The nanobody covers a patch of thioredoxin, a small redox protein, here from Actinomycetota. The patch consists mostly of loops, bordered by helices and a strand.

Target sequence: MGRVAWQALAVREVTDASFQREVLEASEPVIVDFWAPWCGPCRAVEPVLAELERVHAGKVAFAKLNIDENIETASRFSVLSIPTTILFEDGRPQETVIGARPRGHYERAWARWLGAET

Starting nanobody: QVQLQESGGGLVQAGGSLRLSCAAAGRLSSRSYMGWFRQAPGKEREFVGTMNWAGTSIYYADSVKGRFIISRDNAKNTVYLQMNSLKPEDTAVYYCAAFVPDPRYNLLWLYWGQGTQVTVSS

Predicted structure:
Amino acid sequence: MGRVAWQALAVREVTDASFQREVLEASEPVIVDFWAPWCGPCRAVEPVLAELERVHAGKVAFAKLNIDENIETASRFSVLSIPTTILFEDGRPQETVIGARPRGHYERAWARWLGAET
Amino acid sequence: QVQLQESGGGLVQAGGSLRLSCAAAGRLSSRSYMGWFRQAPGKEREFVGTMNWAGTSIYYADSVKGRFIISRDNAKNTVYLQMNSLKPEDTAVYYCAAFVPDPRYNLLWLYWGQGTQVTVSS
Repeated sequence: MGRVAWQALAVREVTDASFQREVLEASEPVIVDFWAPWCGPCRAVEPVLAELERVHAGKVAFAKLNIDENIETASRFSVLSIPTTILFEDGRPQETVIGARPRGHYERAWARWLGAET
Repeated sequence: QVQLQESGGGLVQAGGSLRLSCAAAGRLSSRSYMGWFRQAPGKEREFVGTMNWAGTSIYYADSVKGRFIISRDNAKNTVYLQMNSLKPEDTAVYYCAAFVPDPRYNLLWLYWGQGTQVTVSS
């Protein structure tokens, strides 16, 4: 919160060990960013998700999963590219966005969960 | 679209060395990454290391730093994993992976090999 650098904003981390509890058993929808530190396009996604989290506070939770350290979850949910974001609700994947996209793309993809009921 | 074939696995005594090869068939760009993962019996698959095609960015897992070396031969479309000072804990199936850019979607596609067994006896 007190960080001044835009690029230092961070979405919370989840792991293979915590995924069941923190994502699949969560009471709210959770959007998970599958990424790796050596992946150039992956670095563009987190600032966008952090901004979405701020704008749509309380609608969904956001997390990230480093596939270098957590490949089992990536394999389990058939992650075939990075970055990939998957929205999970009630223990199931609901919507997947591949690639690093502008904010509007994510808002359209997740409209049902971000409060765009109309 | 990219097929990967590992070779060079086998049985080796602790303290020994082994070199794995991974030949790629299909289209790779200078911005692709190739690397290695491994899976020990009863454990989850884990990252070992990755290198971009140009050889200018190389990452290793802490557990293998200083012992394992990734290299490449671009003419043969092949990446290598030189494993030195092997320990019984290095026993695993080793998988080659390729991460291939797709600028249309600003992403990297992941491709996997079938794996090669490495067994380090004490």

Both chains are numbered sequentially, without an antibody numbering scheme. The nanobody's CDR1 and CDR2 meet target Trp38, its framework lies against the region around target Ile71, and CDR3 follows the target loops containing Ser81 and Ala100. All structures, and all verdicts on whether binding rises, falls or holds, come from computation rather than measurement.

Every substitution is in the nanobody, and each trial is compared with the baseline, the best design so far.

## Trial 1

Q: What does Y105F+N106G do in CDR3?

A: It is predicted to diminish binding. Both original residues form backbone hydrogen bonds with target Ala100; Tyr105 also touches target Arg101, and Asn106 target Pro41. The variant cannot be placed reliably, but glycine may loosen this stretch.

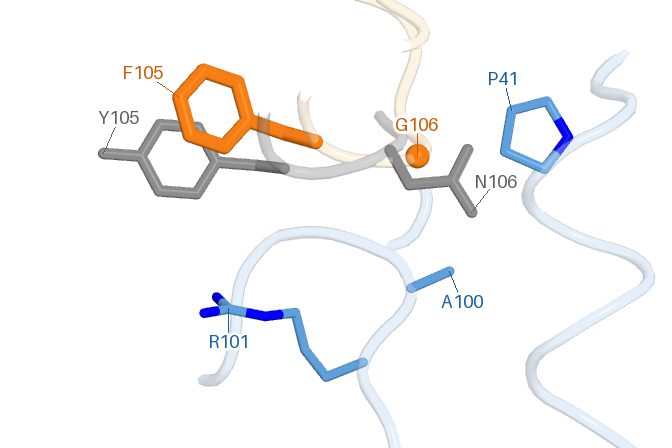
Y105F+N106G near target Pro41, Ala100 and Arg101, with old side chains gray, new ones orange and target residues blue. These views use one predicted model apiece and draw its polar contacts as dashes; the text follows the consensus of the predictions, so the two can differ.

## Trial 2

Q: How does Y105F+L110Y fare?

A: The predicted effect is negative. Binder Leu110 lies along target Leu80, Ser81 and Ile82, with a backbone hydrogen bond to Leu80. Tyrosine might fit poorly there, but no dependable pose emerges, and neither substitution is isolated.

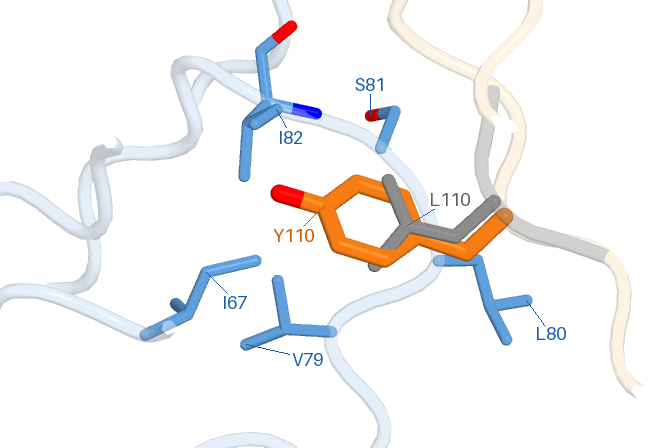
L110Y, laid onto the earlier pose, near target Leu80, Ser81 and Ile82.

## Trial 3

Q: What follows from Y59F+L108K?

A: The variant is predicted to bind far more weakly. Binder Tyr59 and Leu108 both touch target Trp38, and Leu108 also meets target Cys39. The new pose is uncertain, but burying a charge on this nonpolar surface is plausibly costly.

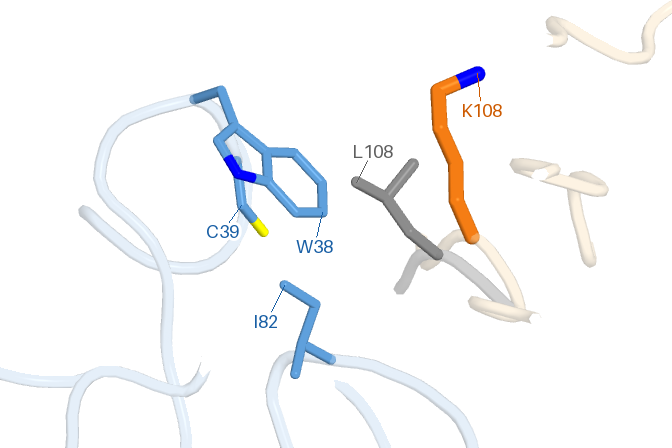
L108K beside target Trp38, Cys39 and Ile82.

## Trial 4

Q: And Y59F+F99Y?

A: Predicted binding is about unchanged, so the baseline stays. The pose differs, however: binder Phe59 leaves target Trp38 for Glu72 and Arg76. Binder Tyr99 keeps target Trp38, adds Ile67 and Ile71, and hydrogen-bonds to Asp68.

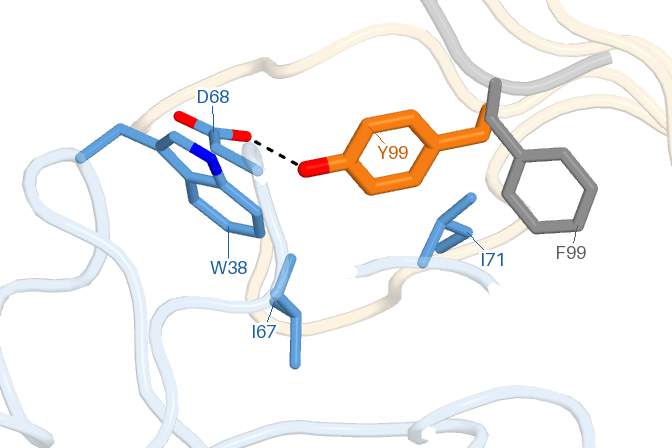
F99Y, with the old binder laid onto the new pose, near target Trp38, Ile67, Asp68 and Ile71.

## Trial 5

Q: What about the neighboring pair L107W+L108K?

A: It is computed to be strongly unfavorable. Binder Leu107 rests against target Ser81, Ile98 and Gly99, while the Leu108 backbone bonds to target Ile82. With no trustworthy pose, added bulk and added charge are both suspects.

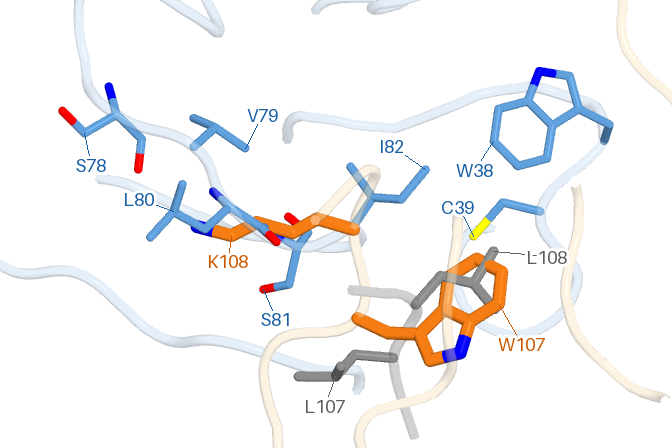
L107W+L108K, laid onto the earlier pose, near target Trp38, Cys39, Ser81 and Ile82.

## Trial 6

Q: What does L107W do alone?

A: It is predicted to diminish binding sharply, so tryptophan needs no help from lysine to do harm. The pose is again unresolved; the indole ring probably exceeds the space beside target Ser81, Ile98 and Gly99.

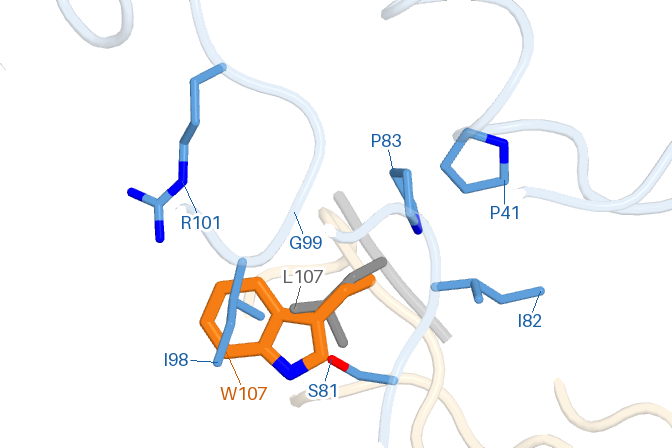
L107W near target Ser81, Ile98 and Gly99.

## Trial 7

Q: How does F99L in CDR3 compare?

A: It is far inferior by the score and yields no reliable pose. Binder Phe99 lies against target Trp38. Since leucine is also hydrophobic, the ring's shape and reach seem to matter.

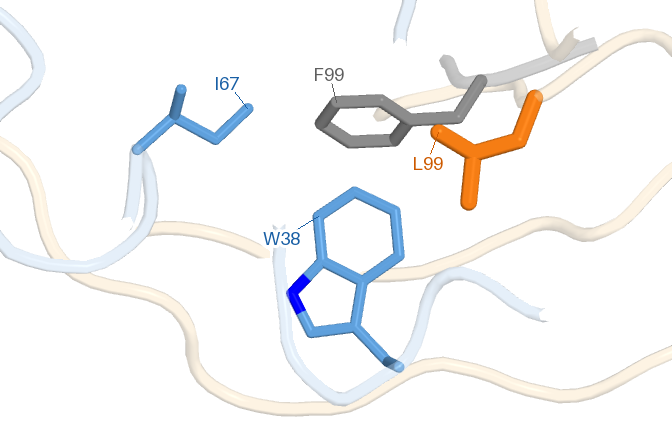
F99L beside target Trp38 and Ile67.

## Trial 8

Q: What happens with F99I+Y105M?

A: Binding is predicted to weaken. The binder gives up aromatic rings facing target Trp38 and Arg101, and its placement becomes uncertain. This fits a preference for a ring at position 99, though the two effects are inseparable.

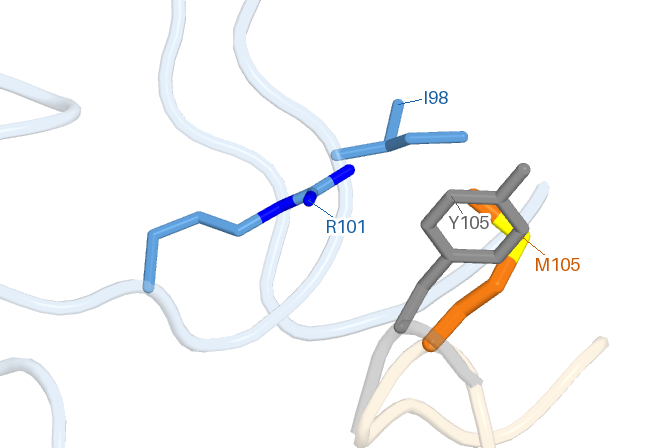
Y105M near target Ile98 and Arg101.

## Trial 9

Q: What is the effect of L108F+L110K?

A: The pair is computed to be unfavorable. The original leucines make backbone hydrogen bonds to target Ile82 and Leu80, respectively. A rigid ring or a charge could disturb that pairing, but no credible pose is available to check.

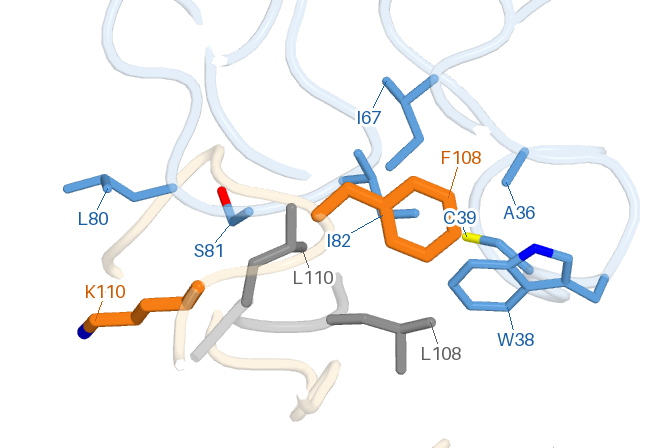
L108F+L110K, laid onto the earlier pose, near target Trp38, Cys39, Leu80 and Ile82.

## Trial 10

Q: Where does T50K+L107V lead?

A: The predicted effect is roughly neutral, and the baseline stands. Binder Thr50 touches target Trp38; in the variant's different pose, Lys50 instead meets target Ile71 and hydrogen-bonds to the Asp68 backbone. Binder Val107 only grazes target Trp38, Leu80 and Ser81.

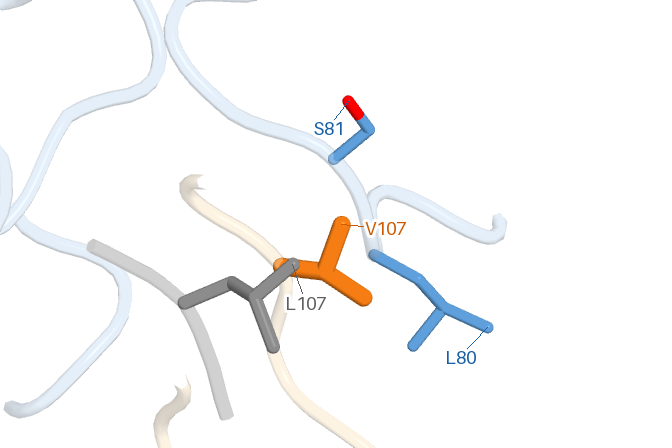
L107V, with the old binder laid onto the new pose, near target Leu80 and Ser81.

## Trial 11

Q: How does Y105A+L107F turn out?

A: It is inferior by the score. The binder loses its ring against target Arg101 and gains one near target Ile98 and Gly99. Crowding at position 107 would echo L107W, but the pose is too uncertain to tell.

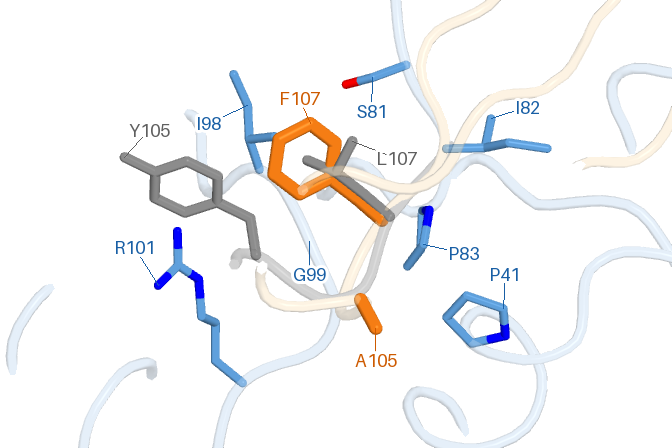
Y105A+L107F near target Ser81, Ile98, Gly99 and Arg101.

## Trial 12

Q: What comes of Y59W+L107A?

A: It is predicted to boost binding and becomes the baseline. Binder Trp59 keeps the contact with target Trp38, offering a broader ring, while Ala107 merely brushes the surface leucine rested on. Binder Tyr105 gains target Ile98 as Trp109 loses it, and Leu108 loses target Trp38. Better ring contact or less crowding could explain the gain.

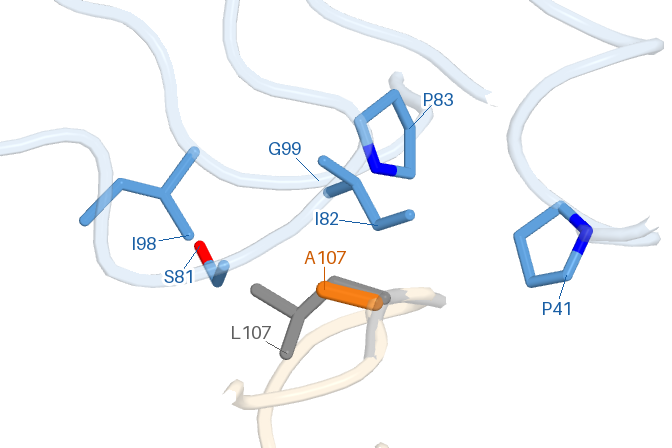
L107A near target Pro41, Ser81, Ile98 and Gly99.

## Trial 13

Q: What does Y33Q do in CDR1?

A: The variant is predicted to bind more weakly. Binder Tyr33 both leans on target Trp38 and hydrogen-bonds to its backbone, whereas glutamine hardly reaches it, which likely explains the loss. Binder Glu44 also loses contact with target Glu72.

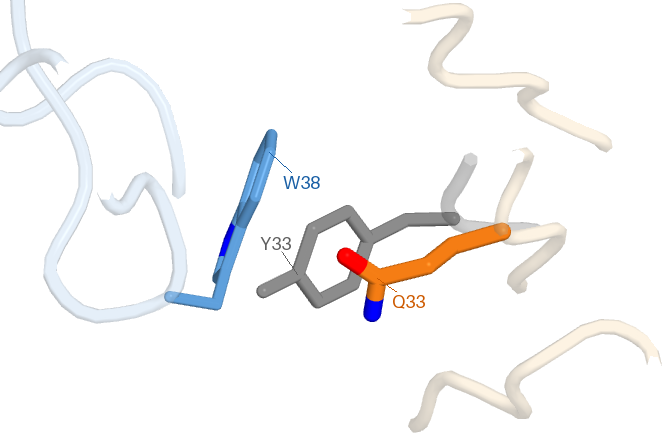
Y33Q beside target Trp38.

## Trial 14

Q: How does T50I+W109D fare?

A: The predicted effect is positive, and both substitutions are carried forward. Binder Ile50 presents a more hydrophobic side chain to target Trp38. Asp109 trades tryptophan's contacts with target Leu80 and Ser81 for a hydrogen bond to Ser81, a natural partner for a carboxylate. Binder Phe99 gains target Ile67, while Leu110 keeps only its backbone bond. Neither substitution can claim sole credit.

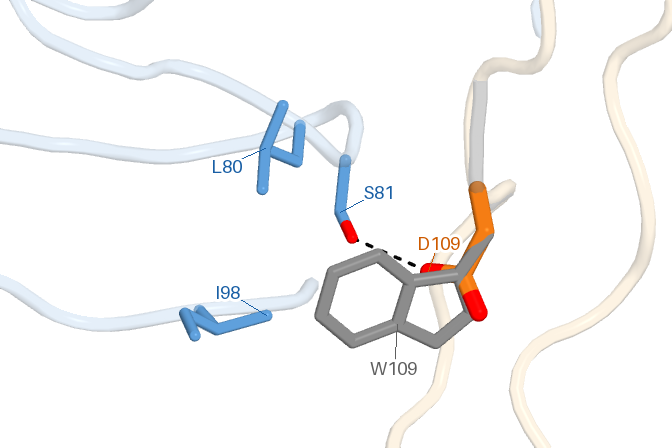
W109D near target Leu80, Ser81 and Ile98.

## Trial 15

Q: What about L110M?

A: This variant is predicted to bind more tightly and becomes the baseline. Binder Met110 retains the backbone bond to target Leu80 and adds contact with Val79 and Leu80, probably because its long, flexible side chain reaches nonpolar surface that leucine now misses. Binder Leu108 also gains target Pro41.

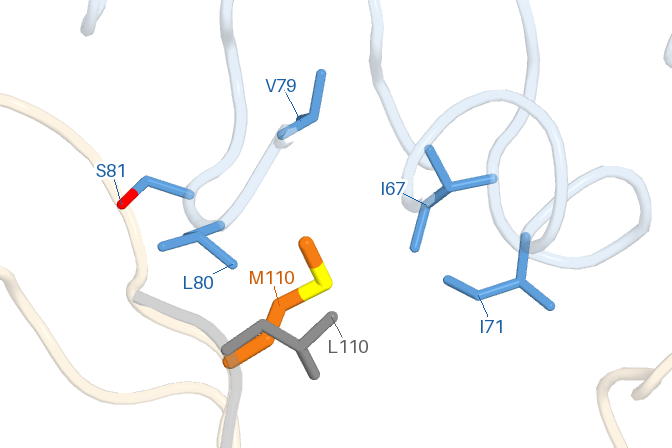
L110M near target Val79, Leu80 and Ser81.

## Trial 16

Q: What does F99L+L108M do?

A: It is computed to be highly unfavorable. Binder Leu99 keeps target Trp38 and Ile82 but loses Ile67; Met108 keeps target Pro41 and the Ile82 backbone bond but loses Cys39. Binder Tyr105 leaves target Arg101, though Met110 gains target Ile67 and Ile82. Given trial 7, the missing ring probably contributes.

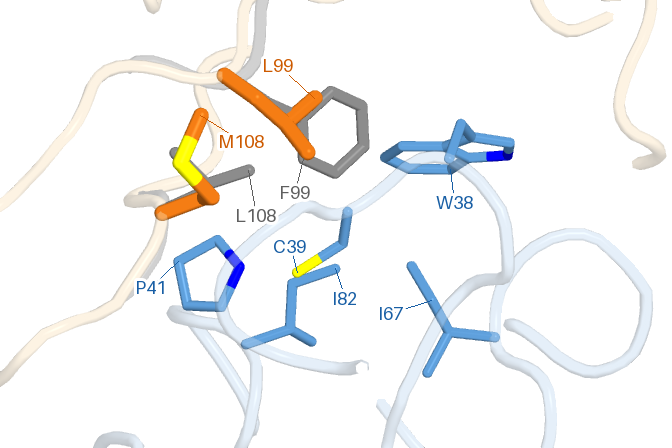
F99L+L108M near target Trp38, Cys39, Pro41, Ile67 and Ile82.

## Trial 17

Q: What is the result of D109H+M110L?

A: The pair is predicted to diminish binding greatly. Binder His109 touches target Ser81 without aspartate's hydrogen bond, and Leu110 keeps its backbone bond but loses methionine's contacts with target Val79 and Leu80. Both losses plausibly count.

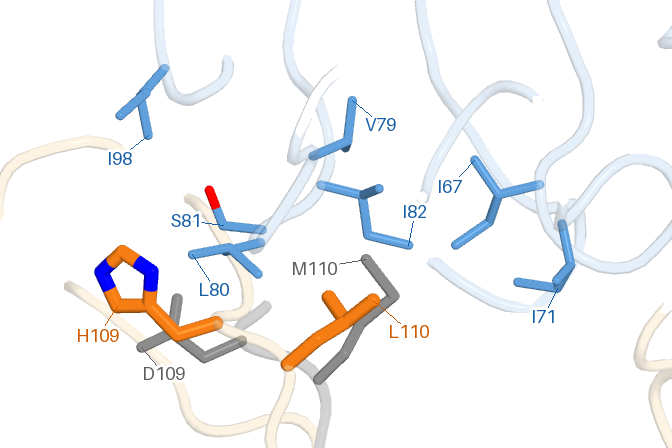
D109H+M110L near target Val79, Leu80 and Ser81.

## The resulting design

The best design comes from trial 15 and carries T50I+Y59W+L107A+W109D+L110M. It is far superior to the start by the score, and its interface is predicted with confidence.

Final nanobody: QVQLQESGGGLVQAGGSLRLSCAAAGRLSSRSYMGWFRQAPGKEREFVGIMNWAGTSIWYADSVKGRFIISRDNAKNTVYLQMNSLKPEDTAVYYCAAFVPDPRYNALDMYWGQGTQVTVSS

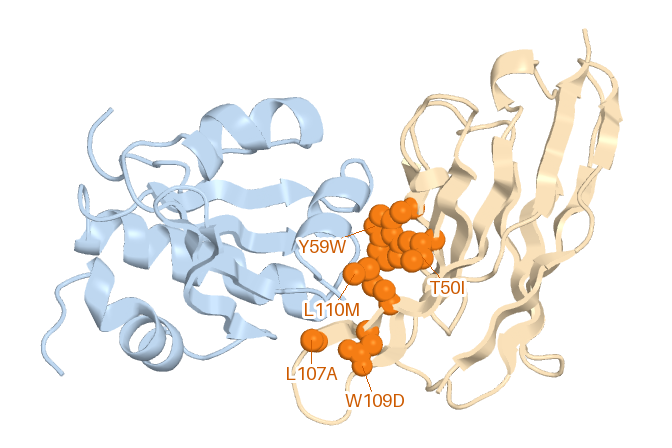
The final complex, with the target pale blue, the binder pale orange and the substituted side chains as orange spheres.

## What the target wants

The predictions favor surrounding target Trp38 with aromatic and hydrophobic side chains: binder Tyr33, Phe47, Ile50, Trp59 and Phe99. Single substitutions support tyrosine at 33 and a ring at 99.

They also favor a CDR3 whose backbone bonds to target Ala100, Ile82 and Leu80 through binder positions 106, 108 and 110. Along it, the preferred pattern is tyrosine at 105, asparagine at 106, a small residue at 107, leucine at 108, a hydrogen-bond partner for target Ser81 at 109, and flexible, nonpolar methionine at 110. Only the methionine is isolated as a gain.

Avoid bulky rings at binder position 107, aliphatic replacements at 99 and glutamine at 33. Lysine at 108 or 110 also looks unpromising, though it appears only alongside other substitutions.